Designing a minibinder against a YlxR family protein

The surface in question belongs to a YlxR family protein from Micrococcaceae. It is a largely nonpolar patch formed by a short helix, a proline-containing loop and one face of a longer helix, with acidic side chains and exposed backbone around its rim. All structures and outcomes here are computed predictions, with nothing measured in a lab.

Target sequence: MSHTDKAPHQPQRMCIGCRHSDDQVALIRLHVRAVSGTDTPSVHVDTGARAGGRGAWLHPNQDCFQRALKSRGFARAFRGQVDTTALAAEFTIACSATENVRDQHESGSKI

Starting binder, 64 residues: DIVEIARSAIRSGDKRAKKILKRLLRFLQDQGDITKYMIVVPLYKDYVRRLRARGEDDDDDDDD

This is the structural model for those sequences.
Amino acid sequence: MSHTDKAPHQPQRMCIGCRHSDDQVALIRLHVRAVSGTDTPSVHVDTGARAGGRGAWLHPNQDCFQRALKSRGFARAFRGQVDTTALAAEFTIACSATENVRDQHESGSKI
Amino acid sequence: DIVEIARSAIRSGDKRAKKILKRLLRFLQDQGDITKYMIVVPLYKDYVRRLRARGEDDDDDDDD
């Protein structure tokens, strides 16, 4: 017996940056981790799906990340002050690495 | 290479390409690979947009 009766739609989540809904698979799930020596939890990409607890969703691009920073979207999503420094570093690294991957697949830019 | 798998699925015209892309995205999220996620998400969204434009984006085209 089918439990879902052809569940045709993807789960939808709202991006905390642009505040538009999108397919859950198109959004990065974020969560917070406690940090020793501080009351402010740190925001990280949720890997391994191990964390219960509150999550937030973000389009994986700089525009939505910057919008979430400017709009205090992280604080709203996690119901309190959170530290986004580690996440910002991860996005900076990923954006730089994306440019390198493009160079490997396209020889359009040389140094 | 995950990015090449995604591109190949799209090029092949395989009716399962949407499912393949969704599974790749879930895998990348689970690994925390933001770089490849940033690359594959636009590929997925563009593919789905094309399916919808042609009336071919059936939500669940097969569970058989």
């Amino acid at each position: 017996m089918s439990h879902t009766d052809k569940a045709p739609h993807q789960p939808q989540r709202m991006c905390i940056g642009c505040r538009h809904s999108d397919d859950q698979v198109a959004l990065i799930r974020l969560h917070v981790r406690a940090v020793s020596g501080t009351d402010t939890p740190s925001v990280h990409v949720d890997t391994g799906a191990r964390a219960g607890g509150r999550g937030a969703w973000l389009h994986p691009n700089q525009d939505c990340f910057q919008r979430a920073l400017k709009s205090r979207g992280f604080a709203r999503a996690f119901r309190g002050q959170v530290d986004t420094t580690a996440l910002a570093a991860e996005f900076t690294i990923a954006c730089s690495a994306t440019e390198n991957v493009r160079d490997q697949h396209e020889s359009g830019s040389k140094i | 290479d995950i990015v090449e798998i995604a591109r190949s699925a799209i090029r092949s015209g395989d009716k399962r390409a949407k499912k393949i892309l969704k599974r790749l995205l879930r895998f990348l999220q689970d690994q925390g690979d933001i770089t490849k996620y940033m690359i594959v998400v636009p590929l997925y969204k563009d593919y789905v947009r094309r399916l919808r434009a042609r009336g071919e984006d059936d939500d669940d085209d097969d569970d058989d």

The binder docks through its second and third helices. From the second, Lys22, Leu25 and Arg26 gather around target Val25, while Gln29 and Asp30 hydrogen-bond to the target's backbone. The third lays Ile34, Tyr37, Met38 and Val41 across the patch and presents Tyr44 and Lys45 to the acidic rim. Each candidate is made from the current lead, initially this design, and edits always refer to binder positions.

Leu25→Glu with Asp30→Leu is predicted to hurt binding badly. Leu25 rests against target Val25 and Asp30 shares a backbone hydrogen bond with target Gly48. Neither replacement holds a stable contact, and the binder docks differently. A charge beside a nonpolar valine is a plausible cause, though either edit could contribute.

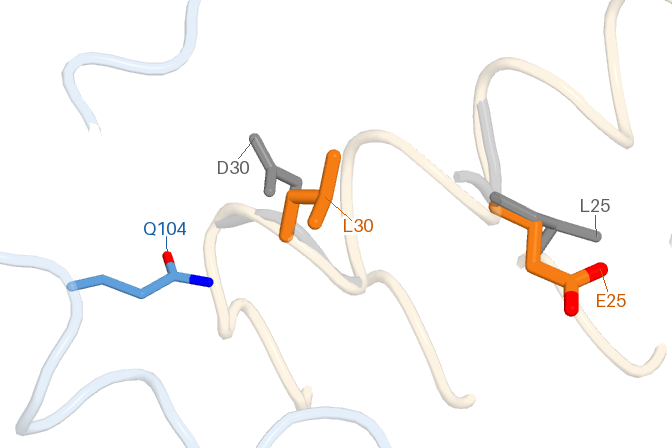
Asp30→Leu and Leu25→Glu with target Gln104, the old binder overlaid on the new pose, showing old side chains in gray, new ones in orange and target residues in blue. Here and below, any dashes link polar atoms that lie close in one sampled model; the discussion ignores those that don't recur across predictions.

The candidate with Lys22→Arg, Ile39→Arg, Tyr44→Phe and Asp60→Glu performs far worse than the current lead in the prediction. Arg22 keeps target Gln10 but loses Val25, and Arg39 keeps target Val101 but loses Thr98. Phe44 lacks the hydroxyl that bonds to target Asp23, while position 60, in the tail, still only grazes target Lys6. Binder Gln29 also trades its bonds to the backbone of target Arg29 and Asp46 for one to Leu27.

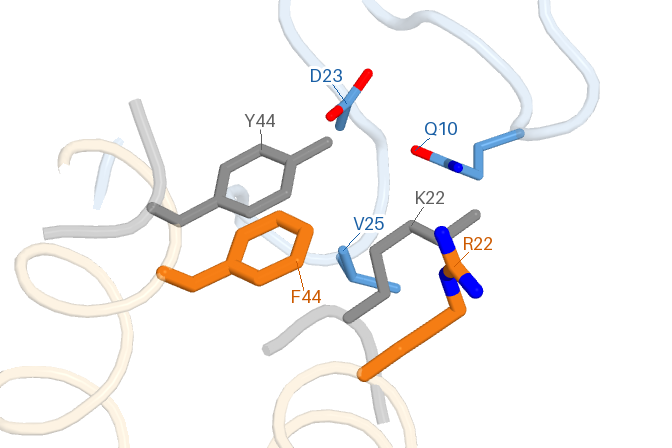
Lys22→Arg and Tyr44→Phe with target Gln10, Asp23 and Val25.

The way I read the prediction, Asp1→Phe, Arg7→Tyr, Arg26→Asp and Asp30→Asn together are a large loss for binding. Positions 1 and 7 have little contact to lose. The short Asp26 no longer reaches target Val25, and Asn30 only brushes target Thr47 and Gly48, without the backbone bond, so I suspect the second helix.

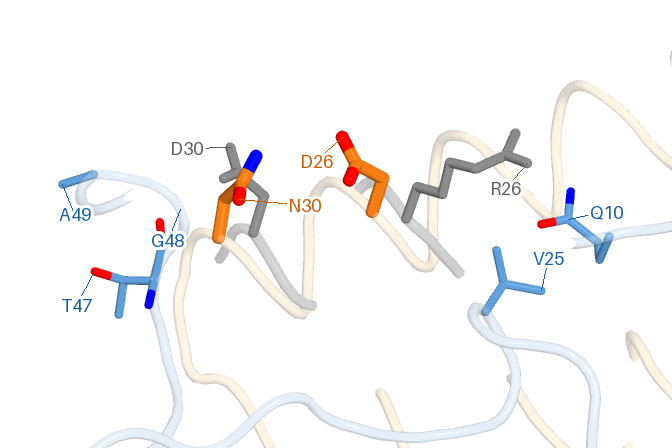
Asp30→Asn and Arg26→Asp with target Val25, Thr47 and Gly48.

With Met38→Tyr and Lys45→Asp, predicted binding goes down sharply. No reliable docked structure emerges, so only the old contacts offer clues. Met38 fits among target Pro60, Phe91, Ala94 and Cys95, where a rigid ring may be too bulky. Lys45 forms a salt bridge with target Asp22, which an aspartate would tend to repel.

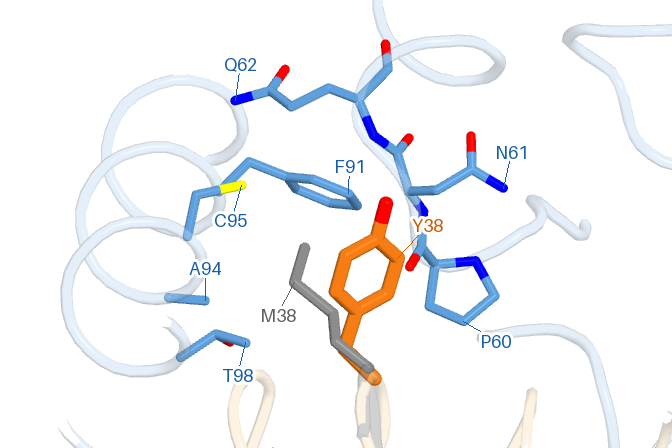
Met38→Tyr, overlaid on the earlier pose, with target Pro60, Phe91, Ala94 and Cys95.

The Arg26→Tyr and Gln29→His candidate is expected to bind on par with the current lead. Tyr26 covers target Val25 as the arginine does, suggesting that the charge is dispensable. His29 still lies against target Ile28 and Arg29 and bonds to the latter's backbone, though the bond to target Asp46 goes. Neither edit is carried forward.

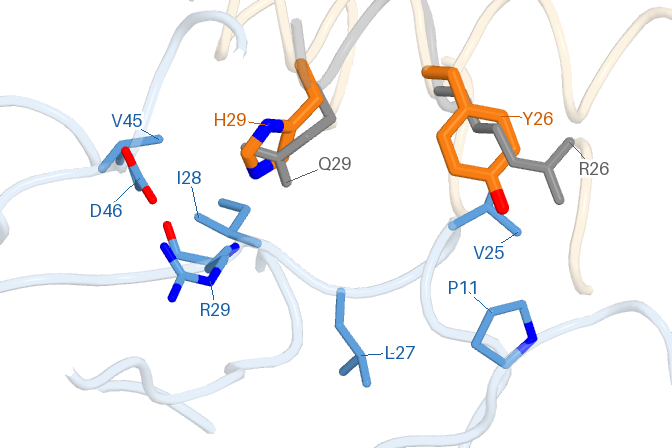
Gln29→His and Arg26→Tyr with target Val25, Ile28, Arg29 and Asp46.

Met38→Gln plus Tyr44→Leu hurts modelled binding severely, and the binder's placement becomes uncertain. Glutamine is about as long as methionine but would bring a polar amide into the nonpolar site by target Phe91. Leucine cannot reproduce the tyrosine's hydrogen bond to target Asp23.

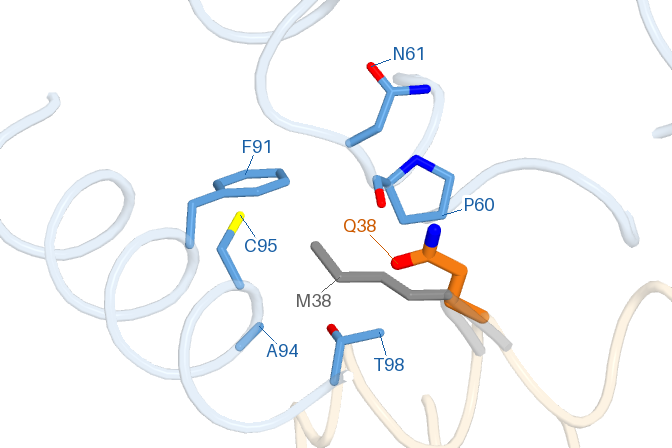
Met38→Gln with target Pro60, Phe91, Ala94 and Cys95.

Against the target, the candidate carrying Arg7→Lys, Gln29→Arg, Thr35→Val and Val41→Leu is predicted to perform far worse than the current lead. There is no trustworthy pose to inspect. Arginine may be too long for the backbone bonds of binder Gln29, and leucine may crowd the spot Val41 fills against target Ala26 and Pro60. The other edits, at peripheral position 7 and beside target Ala94 and Ala97, change size little.

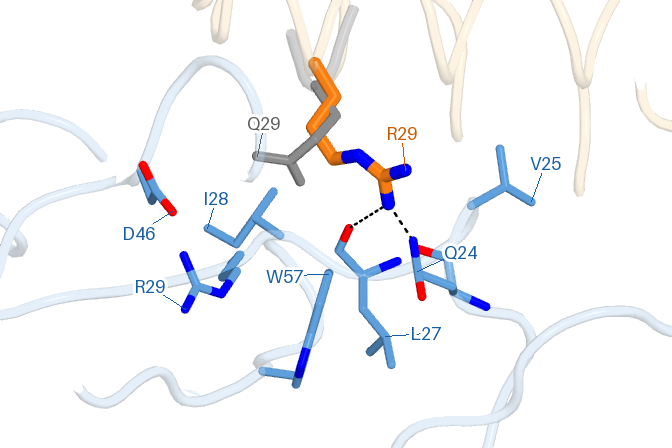
Binder Gln29→Arg with target Leu27, Ile28, Arg29 and Asp46.

Taken together, Lys22→Leu, Ile39→Lys, Asp59→Tyr and Asp63→Glu are a large loss for computed binding. Leu22 retains target Gln10 and Val25, Lys39 keeps target Thr98 but drops Val101, and both tail positions stay off the target. Binder Gln29 loses its backbone bonds and its contact with target Ile28, which may reflect a shift in how the second helix sits.

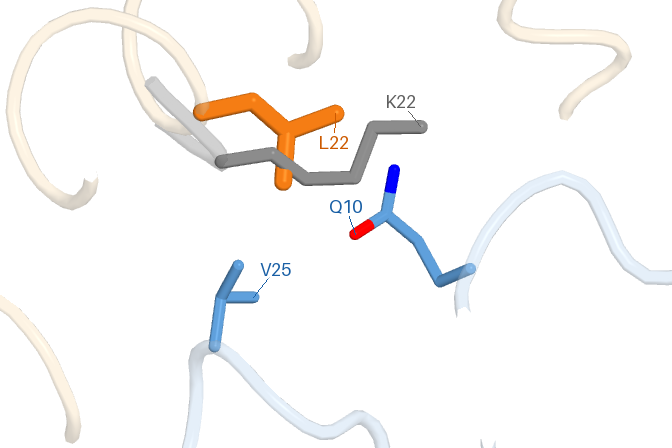
Lys22→Leu with target Gln10 and Val25.

What happens with Arg26→Asn, Gln29→Ile, Met38→Thr and Asp60→Gln is that predicted binding falls steeply. No dependable complex forms, leaving the cause open. Isoleucine cannot make the side-chain hydrogen bonds of Gln29, threonine probably underfills the Met38 site, and asparagine offers target Val25 less surface than arginine does.

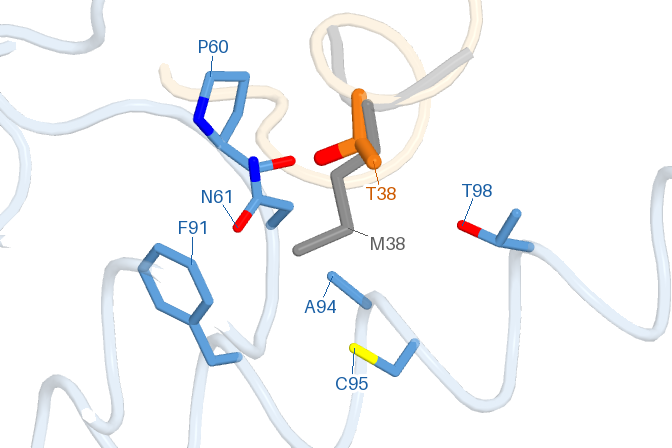
Met38→Thr, overlaid on the earlier pose, with target Pro60, Phe91 and Cys95.

The candidate with Arg7→Gln, Leu25→Val, Arg26→Gly and Tyr37→Asn is expected to bind much more weakly than the current lead. Tyr37 bonds to the backbone of target Val25 and Leu27 and lies against Leu27, Ile28 and Pro60, whereas Asn37 keeps only Pro60. The binder's new valine still meets target Val25, but Gly26 does not. Binder Gln29 moves its bonds to target Gln24 and Leu27, and a new bond from Gln7 to target His105 evidently fails to offset the losses.

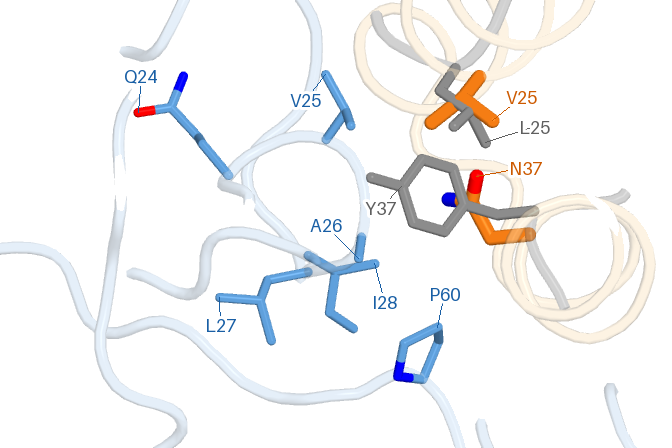
Binder Tyr37→Asn and Leu25→Val with target Val25, Leu27, Ile28 and Pro60.

The combination of Asp1→Ser, Tyr37→Phe, Val41→Ala and Tyr44→Arg hurts predicted binding. Phe37 keeps the ring contacts without the hydrogen bonds, Ala41 falls short of target Ala26 and Pro60, and Arg44 only skims target Asp23 despite its complementary charge. Position 1 stays clear of the target, and binder Gln29 again switches to target Gln24 and Leu27.

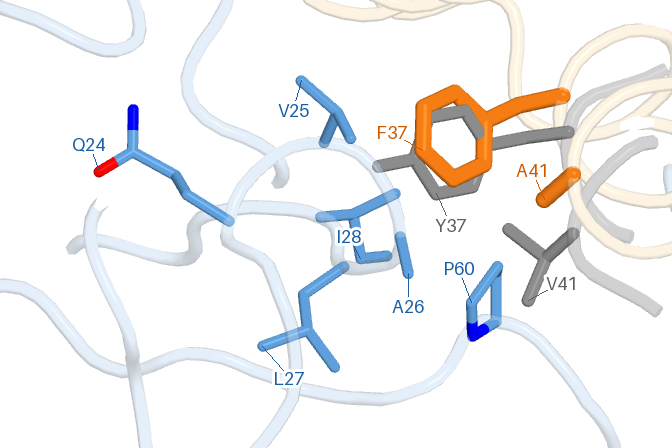
Tyr37→Phe and Val41→Ala with target Ala26, Leu27, Ile28 and Pro60.

With Asp1→Leu, Asp30→Tyr, Tyr37→Val and Tyr44→Lys, the modelled candidate performs far worse than the current lead. It cannot be placed with any certainty. Asp30, Tyr37 and Tyr44 all hydrogen-bond to the target, so replacing them together may remove too much of what orients the helices.

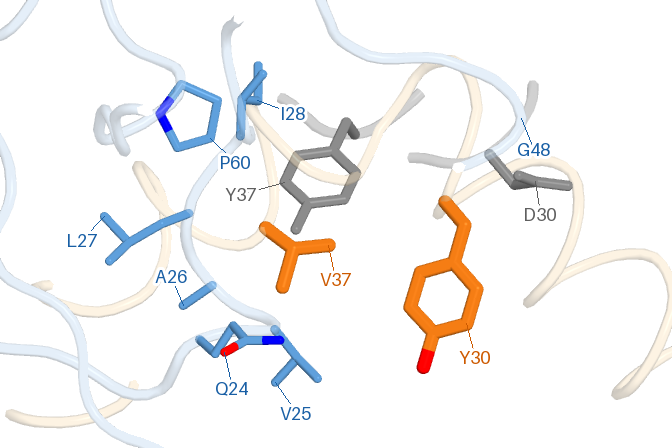
Tyr37→Val and Asp30→Tyr, overlaid on the earlier pose, with target Leu27, Gly48 and Pro60.

As I see it, Arg7→Gln with Thr35→Leu is a non-event for predicted binding. Leu35 keeps target Ala94 and Ala97 and adds Thr98, but binder Ile39 loses that same threonine, so the effects may cancel. Gln7 only grazes target His105, and binder Asp62 picks up target His9. The starting design remains the current lead.

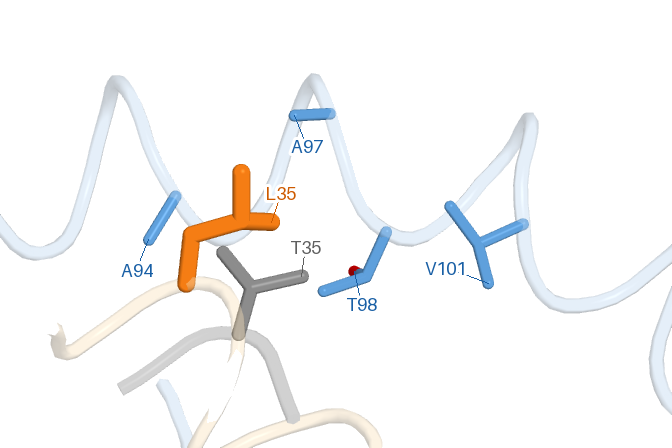
Thr35→Leu with target Ala94, Ala97 and Thr98.

With Lys22→Glu and Asp60→Glu, computed binding goes down. Glu22 gains a hydrogen bond to target Gln10 but leaves Val25, and Glu60 loses a faint contact with target Lys6. Binder Gln29 also gives up its backbone bonds. An added polar contact at the edge seems a poor trade for these.

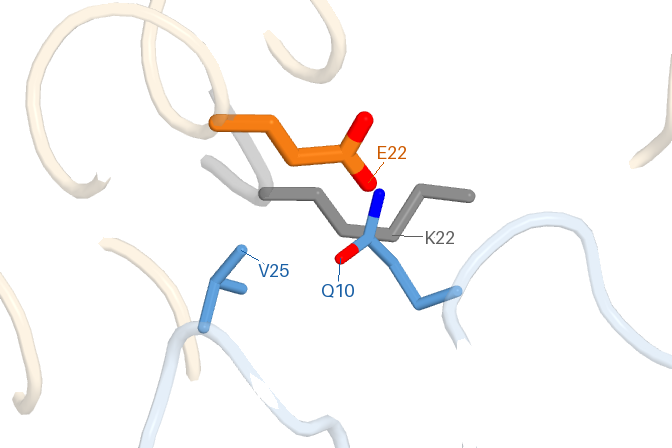
Lys22→Glu with target Gln10 and Val25.

The candidate with Ile34→Leu, Tyr37→Thr, Asp60→Leu and Asp63→Glu is expected to bind more strongly than the current lead. Leu34 keeps target Ile28, Glu90 and Ala94, leaves Val45, and reaches Pro60 and Phe91. Thr37 touches only target Pro60, while binder Gln29 moves to the backbone of target Gln24 and Leu27. Leu60 just brushes target Ala7, and Glu63 stays free.

My inference is that leucine's different branching suits the nonpolar patch, although no edit is tested alone. The Gln29 switch also appears in losing candidates, so it is not sufficient by itself. All four edits are carried forward.

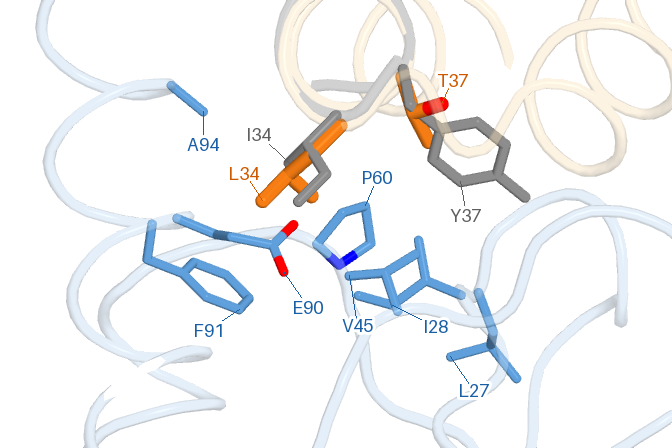
Ile34→Leu and Tyr37→Thr with target Ile28, Val45, Pro60 and Phe91.

Asp1→Ser with Thr37→Leu helps predicted binding, and both edits join the current lead. Position 1 loses a glancing contact with target His105, and Leu37 meets target Pro60 just as threonine does, so the contacts alone do not explain the gain. A fully nonpolar side chain may simply suit the proline ring better in this arrangement.

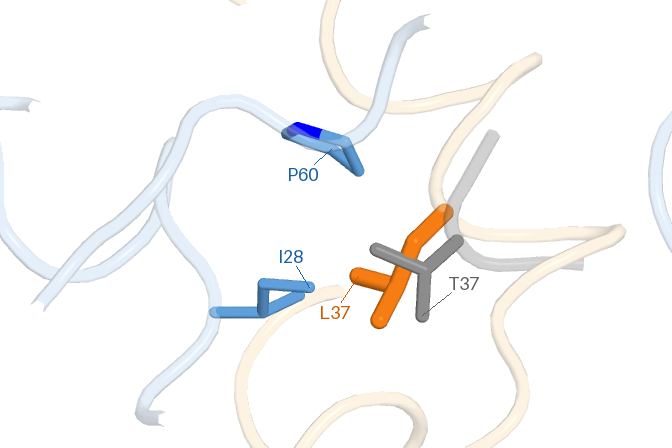
Thr37→Leu with target Ile28 and Pro60.

Against the target, the Arg26→Phe and Leu37→Trp candidate is predicted to perform far worse than the current lead. Phe26 keeps target Val25, but Trp37 leaves target Pro60 for Leu27 and Ile28. Binder Gln29 loses its bonds to the backbone of target Gln24 and Val25, perhaps because the bulky indole intrudes on its space. Neither edit is kept.

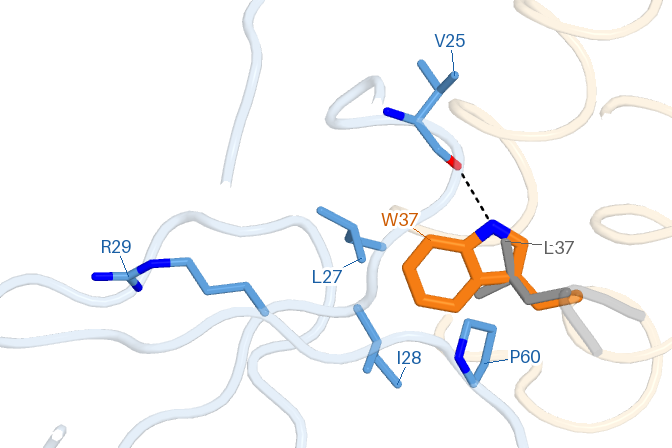
Leu37→Trp with target Val25, Leu27, Ile28 and Pro60.

The best design overall therefore carries Asp1→Ser, Ile34→Leu, Tyr37→Leu, Asp60→Leu and Asp63→Glu. It is predicted to bind far better than the start, with a confidently modelled interface.

Final sequence: SIVEIARSAIRSGDKRAKKILKRLLRFLQDQGDLTKLMIVVPLYKDYVRRLRARGEDDDLDDED

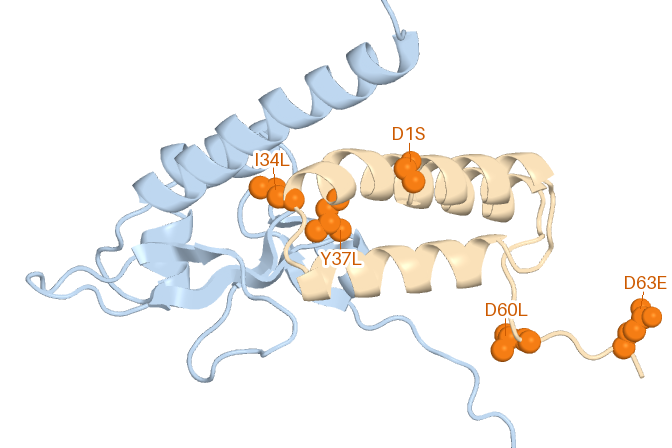
The whole final complex, with the target in pale blue, the binder in pale orange and side chains that differ from the start as orange spheres.

What the predictions favor against this target is a nonpolar face of medium-sized side chains on the binder's third helix. Leu34 and Met38 cover target Pro60, Phe91 and Ala94, with Leu37 and Val41 also closing around the proline. At the rim, they favor Tyr44 for its hydrogen bond to target Asp23 and Lys45 for its salt bridge to target Asp22 and bond to His59. On the second helix, they favor enough hydrocarbon at positions 25 and 26 to cover target Val25, a hydrogen-bonding Gln29 against the backbone of target Gln24, Val25 and Leu27, and Asp30 holding its backbone against target Gly48.

Tyr26 with His29, and Gln7 with Leu35, appear tolerated in the starting design. The predictions argue against polar or aromatic replacements for Met38, tryptophan at 37, acidic residues at 22, 25, 26 or 45, positive charge at 39, and giving up Tyr44. Each warning comes from edits made in combination, so treat it as a likely liability whose individual cost is unknown.